The binder covered a mixed surface on its target, a ribosomal protein S18 acetylase RimI-like enzyme from Pseudomonadota. On one side, helices and loops offered methionine, valine and alanine side chains alongside a histidine and an aspartate. On the other, strands and loops brought phenylalanines together with arginines and acidic residues.

Target sequence: MDIRATQKEDWTLLKRIRLAALQDTPTAFGVSYQMAAADSDAHWQVRAAGERTRFWLALDEGRPVGLVGAGFRDSARYELIAMWVEPAARGSGMADGLVAAVKASAIELGVDALFLEVAPENIRAVQFYRRHGFEFLDEWEPIDSHPHILAQSMRWSCK

The starting design was a 72-residue minibinder that met this surface with its second and third helices.

Starting sequence: MSREEQDEIAERFREALDKFEEEGDEETYAELSEAYIQFQAVLEEATEEGDAERFDEFADESPERMGRILFR

Folding the sequences together gives this model.
């Protein structure tokens, strides 16, 4: 298992894993598989360069099998986003390694905490993040394009 | 390009970003995707000219919003 941050040159790997994620778990309100597949090479290169939003890949002999991102929201909170591991690789410790990479980046940046949003009905994800030291806050946010569906914030203290 | 042209591209990107976050369809995404790349070229040029600070707030905000759009 090899987990590392993307660079601009990793754009084909980032594109491949993101398209696989969209095919497996289509988003209701974000970018569709078709939209993402049509994006230019330049767009994927900018994303892979990771200036303000960084991405990590989990690689199995060079093949991307997992993804996570992190970036600031409202220029204030550092958030874990886009966690996805292909079904065949789940339970192998790859998600654990991806979370560890994001935690390490939060410490490197000197932020006090790492945040994420999760629907509390997603029991498996909630249990996973609790094992990694995240705790719920009494903060609820509508999903941008489905304001009647709420996600609840979780927080991990870096100190 | 001129500073006025750079400012127009930045404004177009801001509007396209707001519109996609409201509407979320293929048409608004296509506009957003094109505008985003044009704005990255503007930032690169302005940085080379030592003049990028006039975009500071949006240059910090927009990659955060784009990351959430692309990976939600």
């Amino acid at each position: 298992m090899d987990i590392r941050a993307t660079q601009k040159e990793d754009w084909t790997l980032l594109k491949r894993i993101r398209l696989a994620a969209l095919q497996d778990t289509p988003t209701a309100f974000g970018v569709s598989y078709q939209m993402a597949a049509a994006d230019s090479d330049a767009h994927w290169q900018v994303r892979a360069a990771g200036e303000r939003t960084r991405f990590w890949l989990a690689l199995d002999e060079g093949r991307p099998v997992g993804l996570v991102g992190a970036g600031f929201r409202d220029s204030a909170r550092y958030e874990l986003i886009a966690m996805w591991v292909e079904p065949a690789a789940r339970g192998s410790g790859m998600a654990d390694g991806l979370v560890a990479a994001v935690k390490a980046s939060a410490i490197e940046l000197g932020v006090d905490a790492l945040f994420l949003e999760v629907a509390p009905e997603n029991i498996r994800a909630v249990q996973f993040y609790r094992r990694h030291g995240f705790e719920f806050l009494d903060e609820w946010e509508p999903i941008d394009s489905h304001p009647h569906i709420l996600a609840q914030s979780m927080r991990w203290s870096c100190k | 390009m001129s500073r006025e042209e750079q400012d127009e591209i930045a404004e177009r990107f801001r509007e396209a970003l707001d519109k996609f976050e409201e509407e979320g369809d293929e048409e608004t995404y296509a506009e957003l995707s094109e505008a985003y790349i044009q704005f990255q070229a503007v930032l690169e040029e302005a940085t080379e000219e030592g003049d990028a600070e006039r975009f500071d707030e949006f240059a910090d905000e927009s990659p955060e919003r784009m990351g959430r759009i692309l990976f939600r």

Each variant added one mutation to the working design, meaning the best design up to that point, and was compared with it. Nothing was measured in a lab: every structure and every effect on binding was computed.

## Lysine at position 64

The first variant put lysine in place of the binder's Glu64, a third-helix residue that rested against target Phe72 and hydrogen-bonded to the backbone of Ser75. The complex was predicted to hold together less tightly than with the working design. No reliable binding arrangement emerged. A positive charge may have been unwelcome near the target's Arg73.

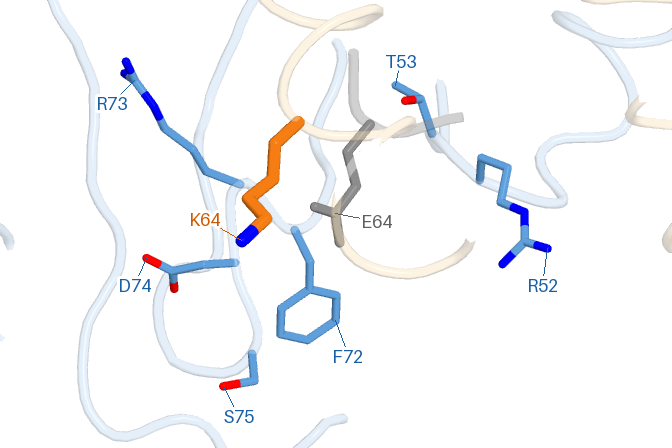
Lysine (orange) in place of Glu64 (gray), with target residues including Phe72, Arg73 and Ser75 in blue. Throughout, dashed lines are the polar contacts of just the one model drawn; some don't hold up in repeat predictions, and the text doesn't count them.

## Asparagine at position 33

On the binder's second helix, Ser33 hydrogen-bonded to target Asp39 and His43. Asparagine in its place appeared detrimental to predicted binding, and the binder's position became uncertain. Asparagine also makes hydrogen bonds, but its longer reach may have fitted this spot poorly.

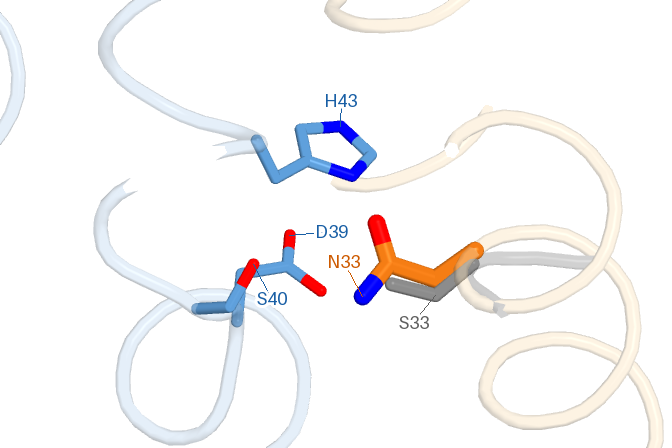
Asparagine in place of Ser33, overlaid on the earlier pose, with target Asp39, Ser40 and His43.

## Asparagine at position 64

Asparagine next replaced the binder's Glu64, the neighbor of target Phe72 and Ser75. This variant was expected to be about as able to bind as the working design, and it was not adopted. Asn64 lay against target Gly71, Phe72 and Arg73 and hydrogen-bonded to the Phe72 backbone, while binder Phe20 reached target Met35. One backbone bond may have stood in for another, suggesting that the negative charge was dispensable.

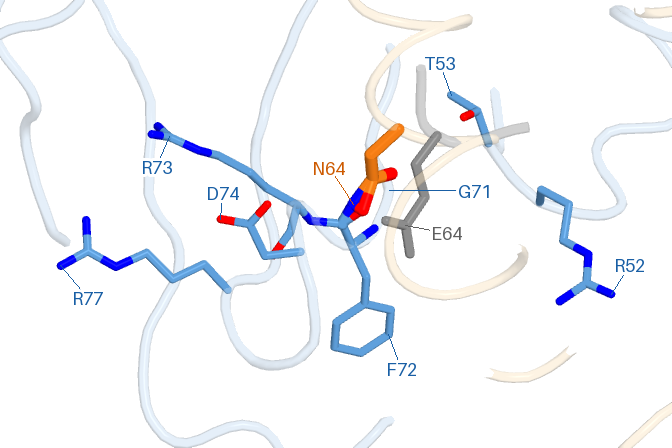
Asparagine in place of Glu64, with target Gly71, Phe72 and Arg73.

## Methionine at position 71

Consider methionine in place of the binder's Phe71, whose ring reached from the third helix to target Arg18, Phe55, Leu67 and Ala82. Predicted affinity fell relative to the working design, with no dependable picture of the new contacts. A flexible chain probably filled this largely nonpolar pocket less well than a flat ring.

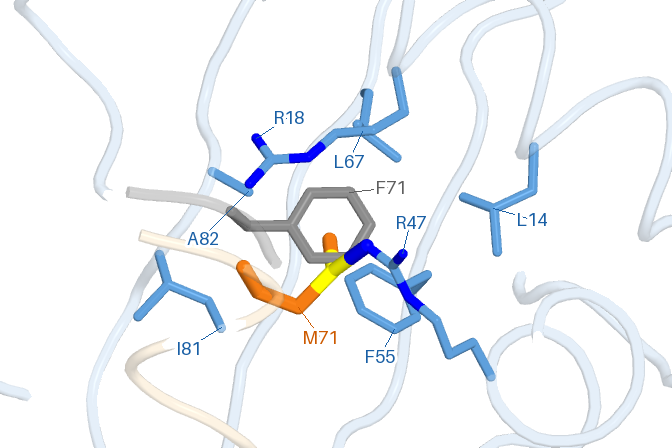
Methionine in place of Phe71, with target Arg18, Phe55, Leu67 and Ala82.

## Isoleucine at position 29

Here the mutation was isoleucine in place of Tyr29, a second-helix residue that touched target Val31, Met35 and Asp39 and hydrogen-bonded to that aspartate. Modelled binding worsened, and the binder could not be placed with confidence. Isoleucine is hydrophobic but lacks tyrosine's reach and hydroxyl, either of which could have mattered.

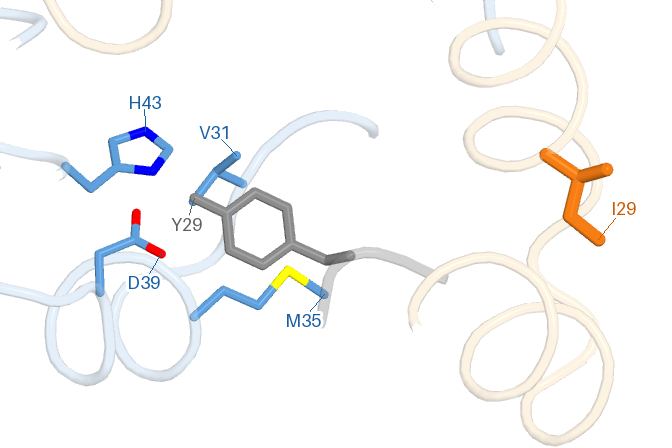
Isoleucine in place of Tyr29, overlaid on the earlier pose, with target Val31, Met35 and Asp39.

## Proline at position 70

Proline replaced Leu70, which sat late in the binder's third helix, leaned on target Arg47 and hydrogen-bonded through its backbone to Arg18. The computed complex was less tight than the working design's, and its geometry was unresolved. Proline may have distorted the helix end as well as removing leucine's packing.

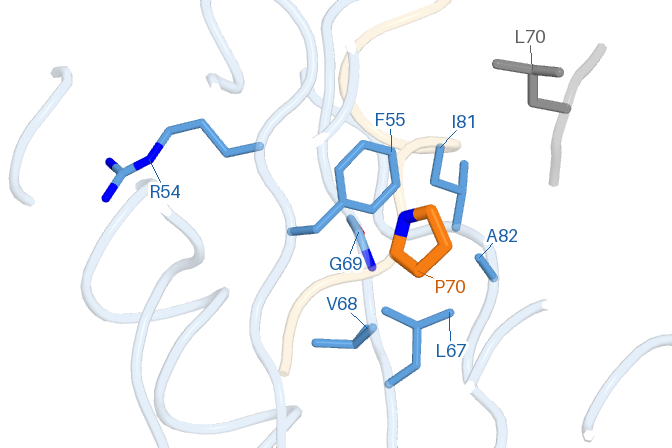
Proline in place of Leu70, overlaid on the earlier pose, with target Phe55, Leu67 and Ile81.

## Glutamine at position 66

Met66, in the binder's third helix, had no consistent contact with the target. Glutamine in its place appeared to harm predicted binding and left no trustworthy pose. The interface contacts did not explain this, though methionine may have supported the binder's own fold.

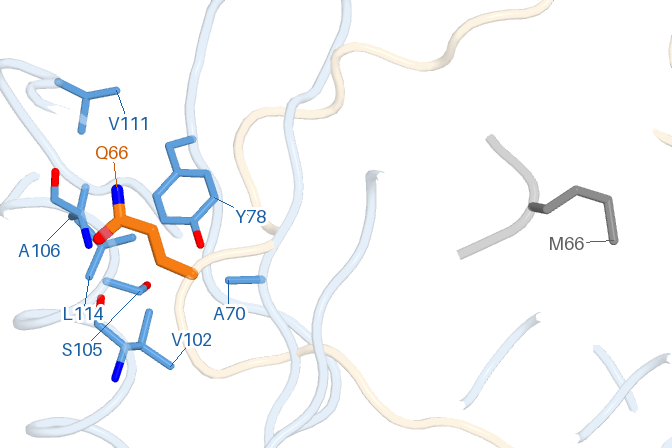
Glutamine in place of Met66, overlaid on the earlier pose, with target Ala70, Tyr78 and Val102.

## Leucine at position 71

This variant put leucine in place of the binder's Phe71, which sat among target Arg18, Phe55, Leu67 and Ala82. It was predicted to leave the binder less able to bind, with no clear placement. Since methionine had also fallen short, the pocket seemed to need the ring's size or shape beyond simple hydrophobicity.

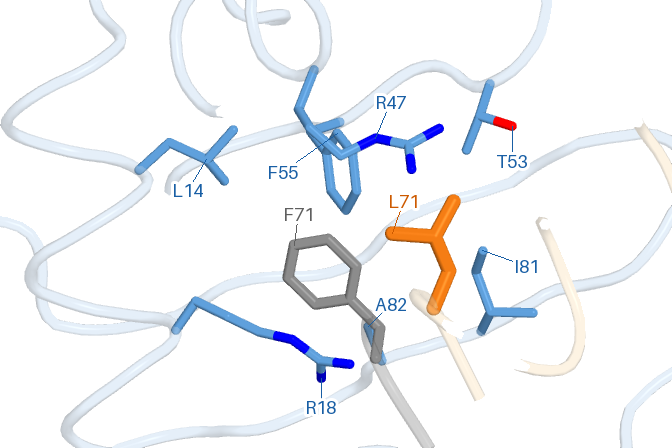
Leucine in place of Phe71, with target Arg18, Phe55, Ile81 and Ala82.

## Threonine at position 29

Take threonine in place of the binder's Tyr29, which spanned target Val31, Met35 and Asp39. Computed affinity dropped below the working design's, and the new contacts could not be read reliably. Threonine has a hydroxyl, but probably held it too near the backbone to do tyrosine's job.

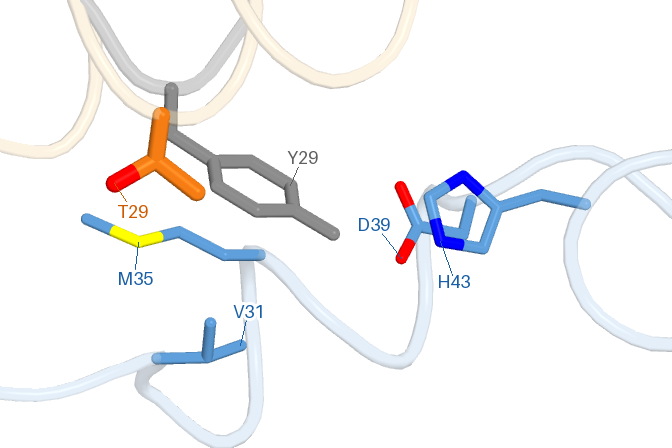
Threonine in place of Tyr29, overlaid on the earlier pose, with target Val31, Met35 and Asp39.

## Glutamine at position 64

Next came glutamine in place of the binder's Glu64, a neutral side chain of similar size at the contact with target Phe72 and Ser75. Predicted binding worsened, and the pose was in doubt. Lost charge alone seemed an unlikely cause, because the shorter asparagine had been tolerated. The contacts left that difference unexplained.

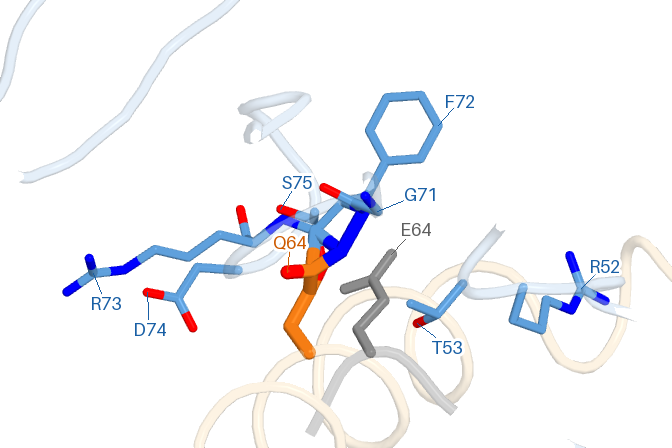
Glutamine in place of Glu64, with target Phe72, Arg73 and Ser75.

## Methionine at position 69

Methionine replaced Ile69, a third-helix residue that only grazed target Gly30 and Val31. The modelled complex was weaker than the working design's and had no well-defined arrangement. So little direct contact offered no clear explanation, although isoleucine's branched shape may have helped seat the helix.

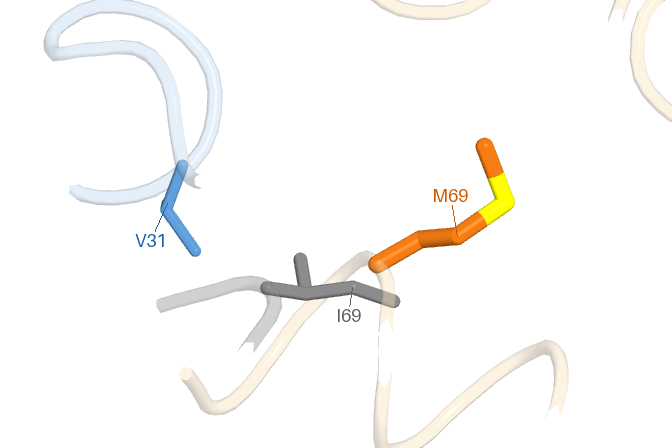
Methionine in place of Ile69, with target Val31.

## Tryptophan at position 29

Tryptophan in place of the binder's Tyr29 brought a larger ring to the position facing target Val31, Met35 and Asp39. It appeared detrimental to computed binding, and no convincing pose resulted. Together with isoleucine and threonine, it suggested that this site favored tyrosine's particular combination of ring and terminal hydroxyl.

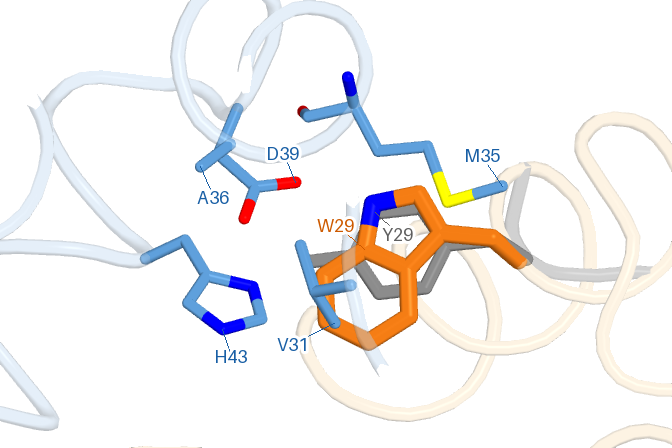
Tryptophan in place of Tyr29, overlaid on the earlier pose, with target Val31, Met35 and Asp39.

## Tryptophan at position 63

Pro63 lay in the binder's third helix, against target Arg52. Tryptophan in its place was predicted to leave the binder far better able to bind, and this variant became the working design.

Trp63 still touched Arg52, and the new contacts arose elsewhere. Binder Phe20 met target Met35, binder Arg68 formed a salt bridge with target Asp144, and the backbone of binder Arg72 hydrogen-bonded to target Ser145. Proline restricts the backbone, so removing it may have let the helix settle more favorably.

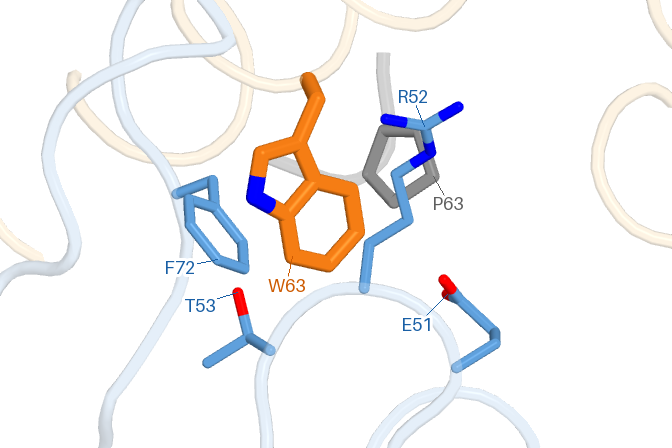
Tryptophan in place of Pro63, with target Glu51, Arg52, Thr53 and Phe72.

## Threonine at position 69

Consider threonine in place of the binder's Ile69, which lightly brushed target Gly30 and Val31. Predicted affinity was lower than the new working design's.

Thr69 hydrogen-bonded to target Asp144, and the binder shifted. Its Phe20 and Glu26 both left target Met35, the former for Asp144 and the latter for Pro147 and His148, while its Tyr29 lost target Val31. As with methionine, losing isoleucine may have unseated the binder, a cost the new bond did not repay.

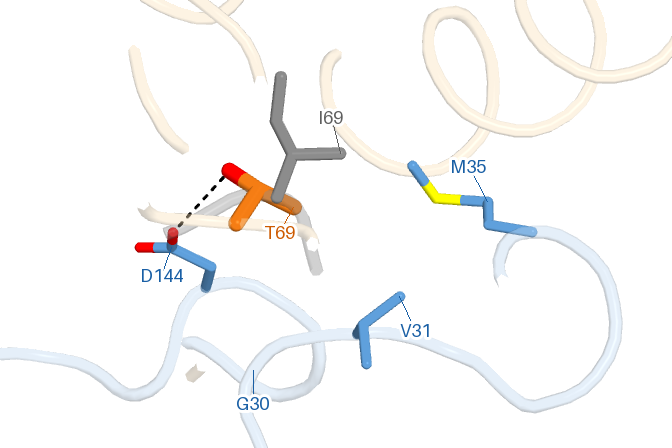
Threonine in place of Ile69, with target Gly30, Val31, Met35 and Asp144.

## Histidine at position 68

This time histidine replaced Arg68, the third-helix residue that lay against target Asp144 in a salt bridge. Modelled binding worsened sharply. His68 hydrogen-bonded to Asp144 and binder Tyr29 gained a bond to target Arg47, but binder Ile37 lost target Ala42 and binder Arg72 lost its bond to Ser145. Shorter and mostly neutral, histidine probably could not anchor this end as arginine had.

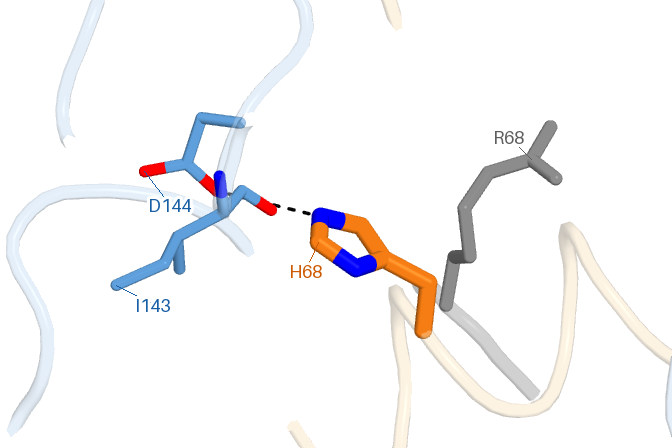
Histidine in place of Arg68, with target Ile143 and Asp144.

## Methionine at position 40

Methionine went in place of Gln40, which met target Val46 from the binder's second helix. The complex was predicted to be much tighter than the working design's, and the mutation was kept alongside Trp63. Met40 retained Val46 and also reached target Glu51 and Arg52. Its nonpolar chain likely suited the valine, and the carbon stretches of those charged residues, better than an amide did.

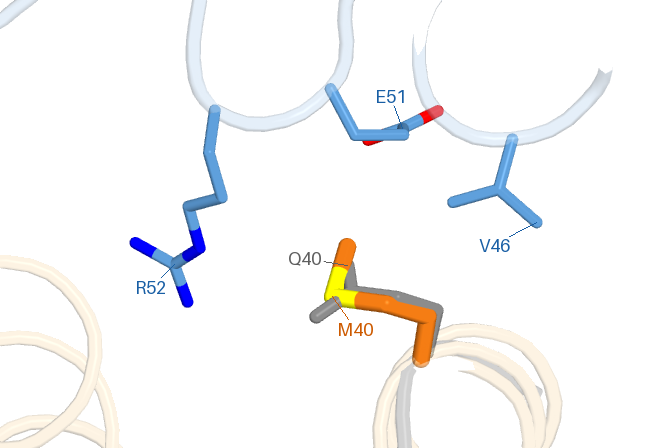
Methionine in place of Gln40, with target Val46, Glu51 and Arg52.

## Valine at position 37

One helical turn away, the binder's Ile37 rested on target Ala42 and His43. Valine in its place appeared beneficial to predicted binding and was carried forward. Val37 touched the same residues, so the contacts did not reveal why. Being one carbon smaller may have eased a close fit.

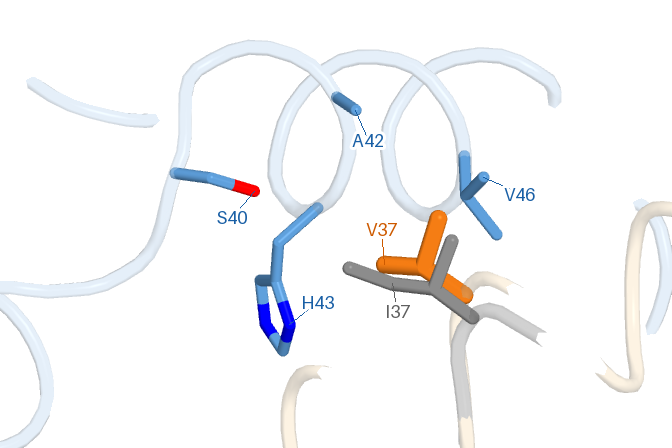
Valine in place of Ile37, with target Ser40, Ala42, His43 and Val46.

## Alanine at position 26

Alanine replaced Glu26, which leaned on target Met35 from the binder's second helix. The variant was expected to bind about as well as the working design, which kept its glutamate. Ala26 still touched Met35, suggesting that neither charge nor length contributed much here.

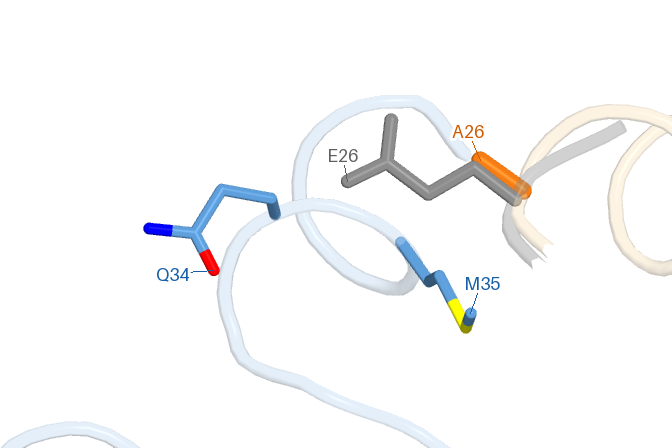
Alanine in place of Glu26, with target Gln34 and Met35.

## Aspartate at position 63

Take aspartate in place of the binder's Trp63, which by now both touched target Arg52 and hydrogen-bonded to Thr53. Computed affinity rose, and this variant became the working design.

Asp63 kept both interactions. Binder Tyr36 gained a hydrogen bond to target Arg47, while binder Met40 lost target Glu51. A negative charge plausibly suited Arg52, although no salt bridge from Asp63 was seen. That two such different residues surpassed proline suggested the earlier gain owed more to proline's removal than to tryptophan's bulk.

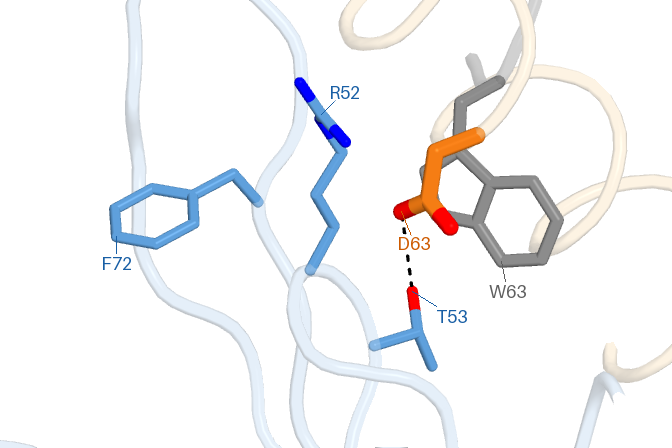
Aspartate in place of Trp63, with target Arg52, Thr53 and Phe72.

## What the target asks of a binder

The best design carried valine in place of Ile37, methionine in place of Gln40 and aspartate in place of Pro63. It was predicted to bind far better than the start, with a confidently modelled interface.

Final sequence: MSREEQDEIAERFREALDKFEEEGDEETYAELSEAYVQFMAVLEEATEEGDAERFDEFADESDERMGRILFR

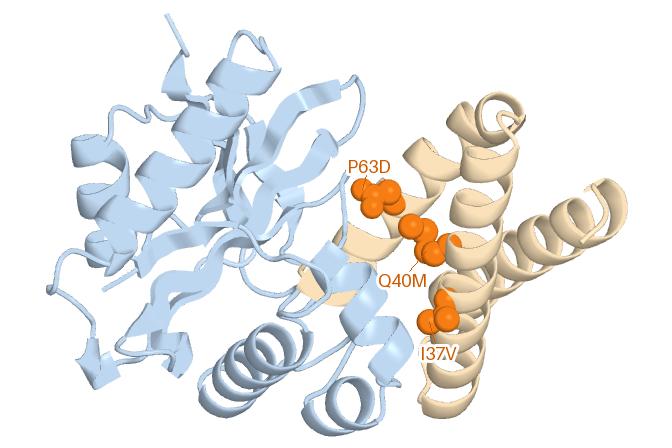
The whole final complex, with the target pale blue, the binder pale orange and side chains that differ from the start as orange spheres.

Along the binder's second helix, the predictions favored tyrosine at 29 to span target Val31, Met35 and Asp39, and a small serine at 33 to bond with Asp39 and His43. They preferred compact valine at 37 against target Ala42 and His43, and nonpolar methionine at 40 against Val46. Position 26 tolerated trimming to alanine.

Along the third helix, they favored aspartate at 63 beside target Arg52 and Thr53, glutamate or asparagine at 64 by Phe72, arginine at 68 to pair with Asp144, and phenylalanine at 71 in the pocket around Phe55. Leucine at 70 lay against target His43 and Arg47. The final model also had binder Tyr36 bonding to target Arg47, and salt bridges from binder Asp60 to target Arg52 and from binder Arg72 to target Glu79 and Glu141, though no variant tested those positions.

The predictions argued against proline at binder positions 63 and 70, lysine or glutamine at 64, histidine at 68, and loosely similar substitutes for Tyr29, Ser33 or Phe71. They also favored keeping Met66 and Ile69, where every replacement tried weakened computed binding even though the original residues hardly met the target.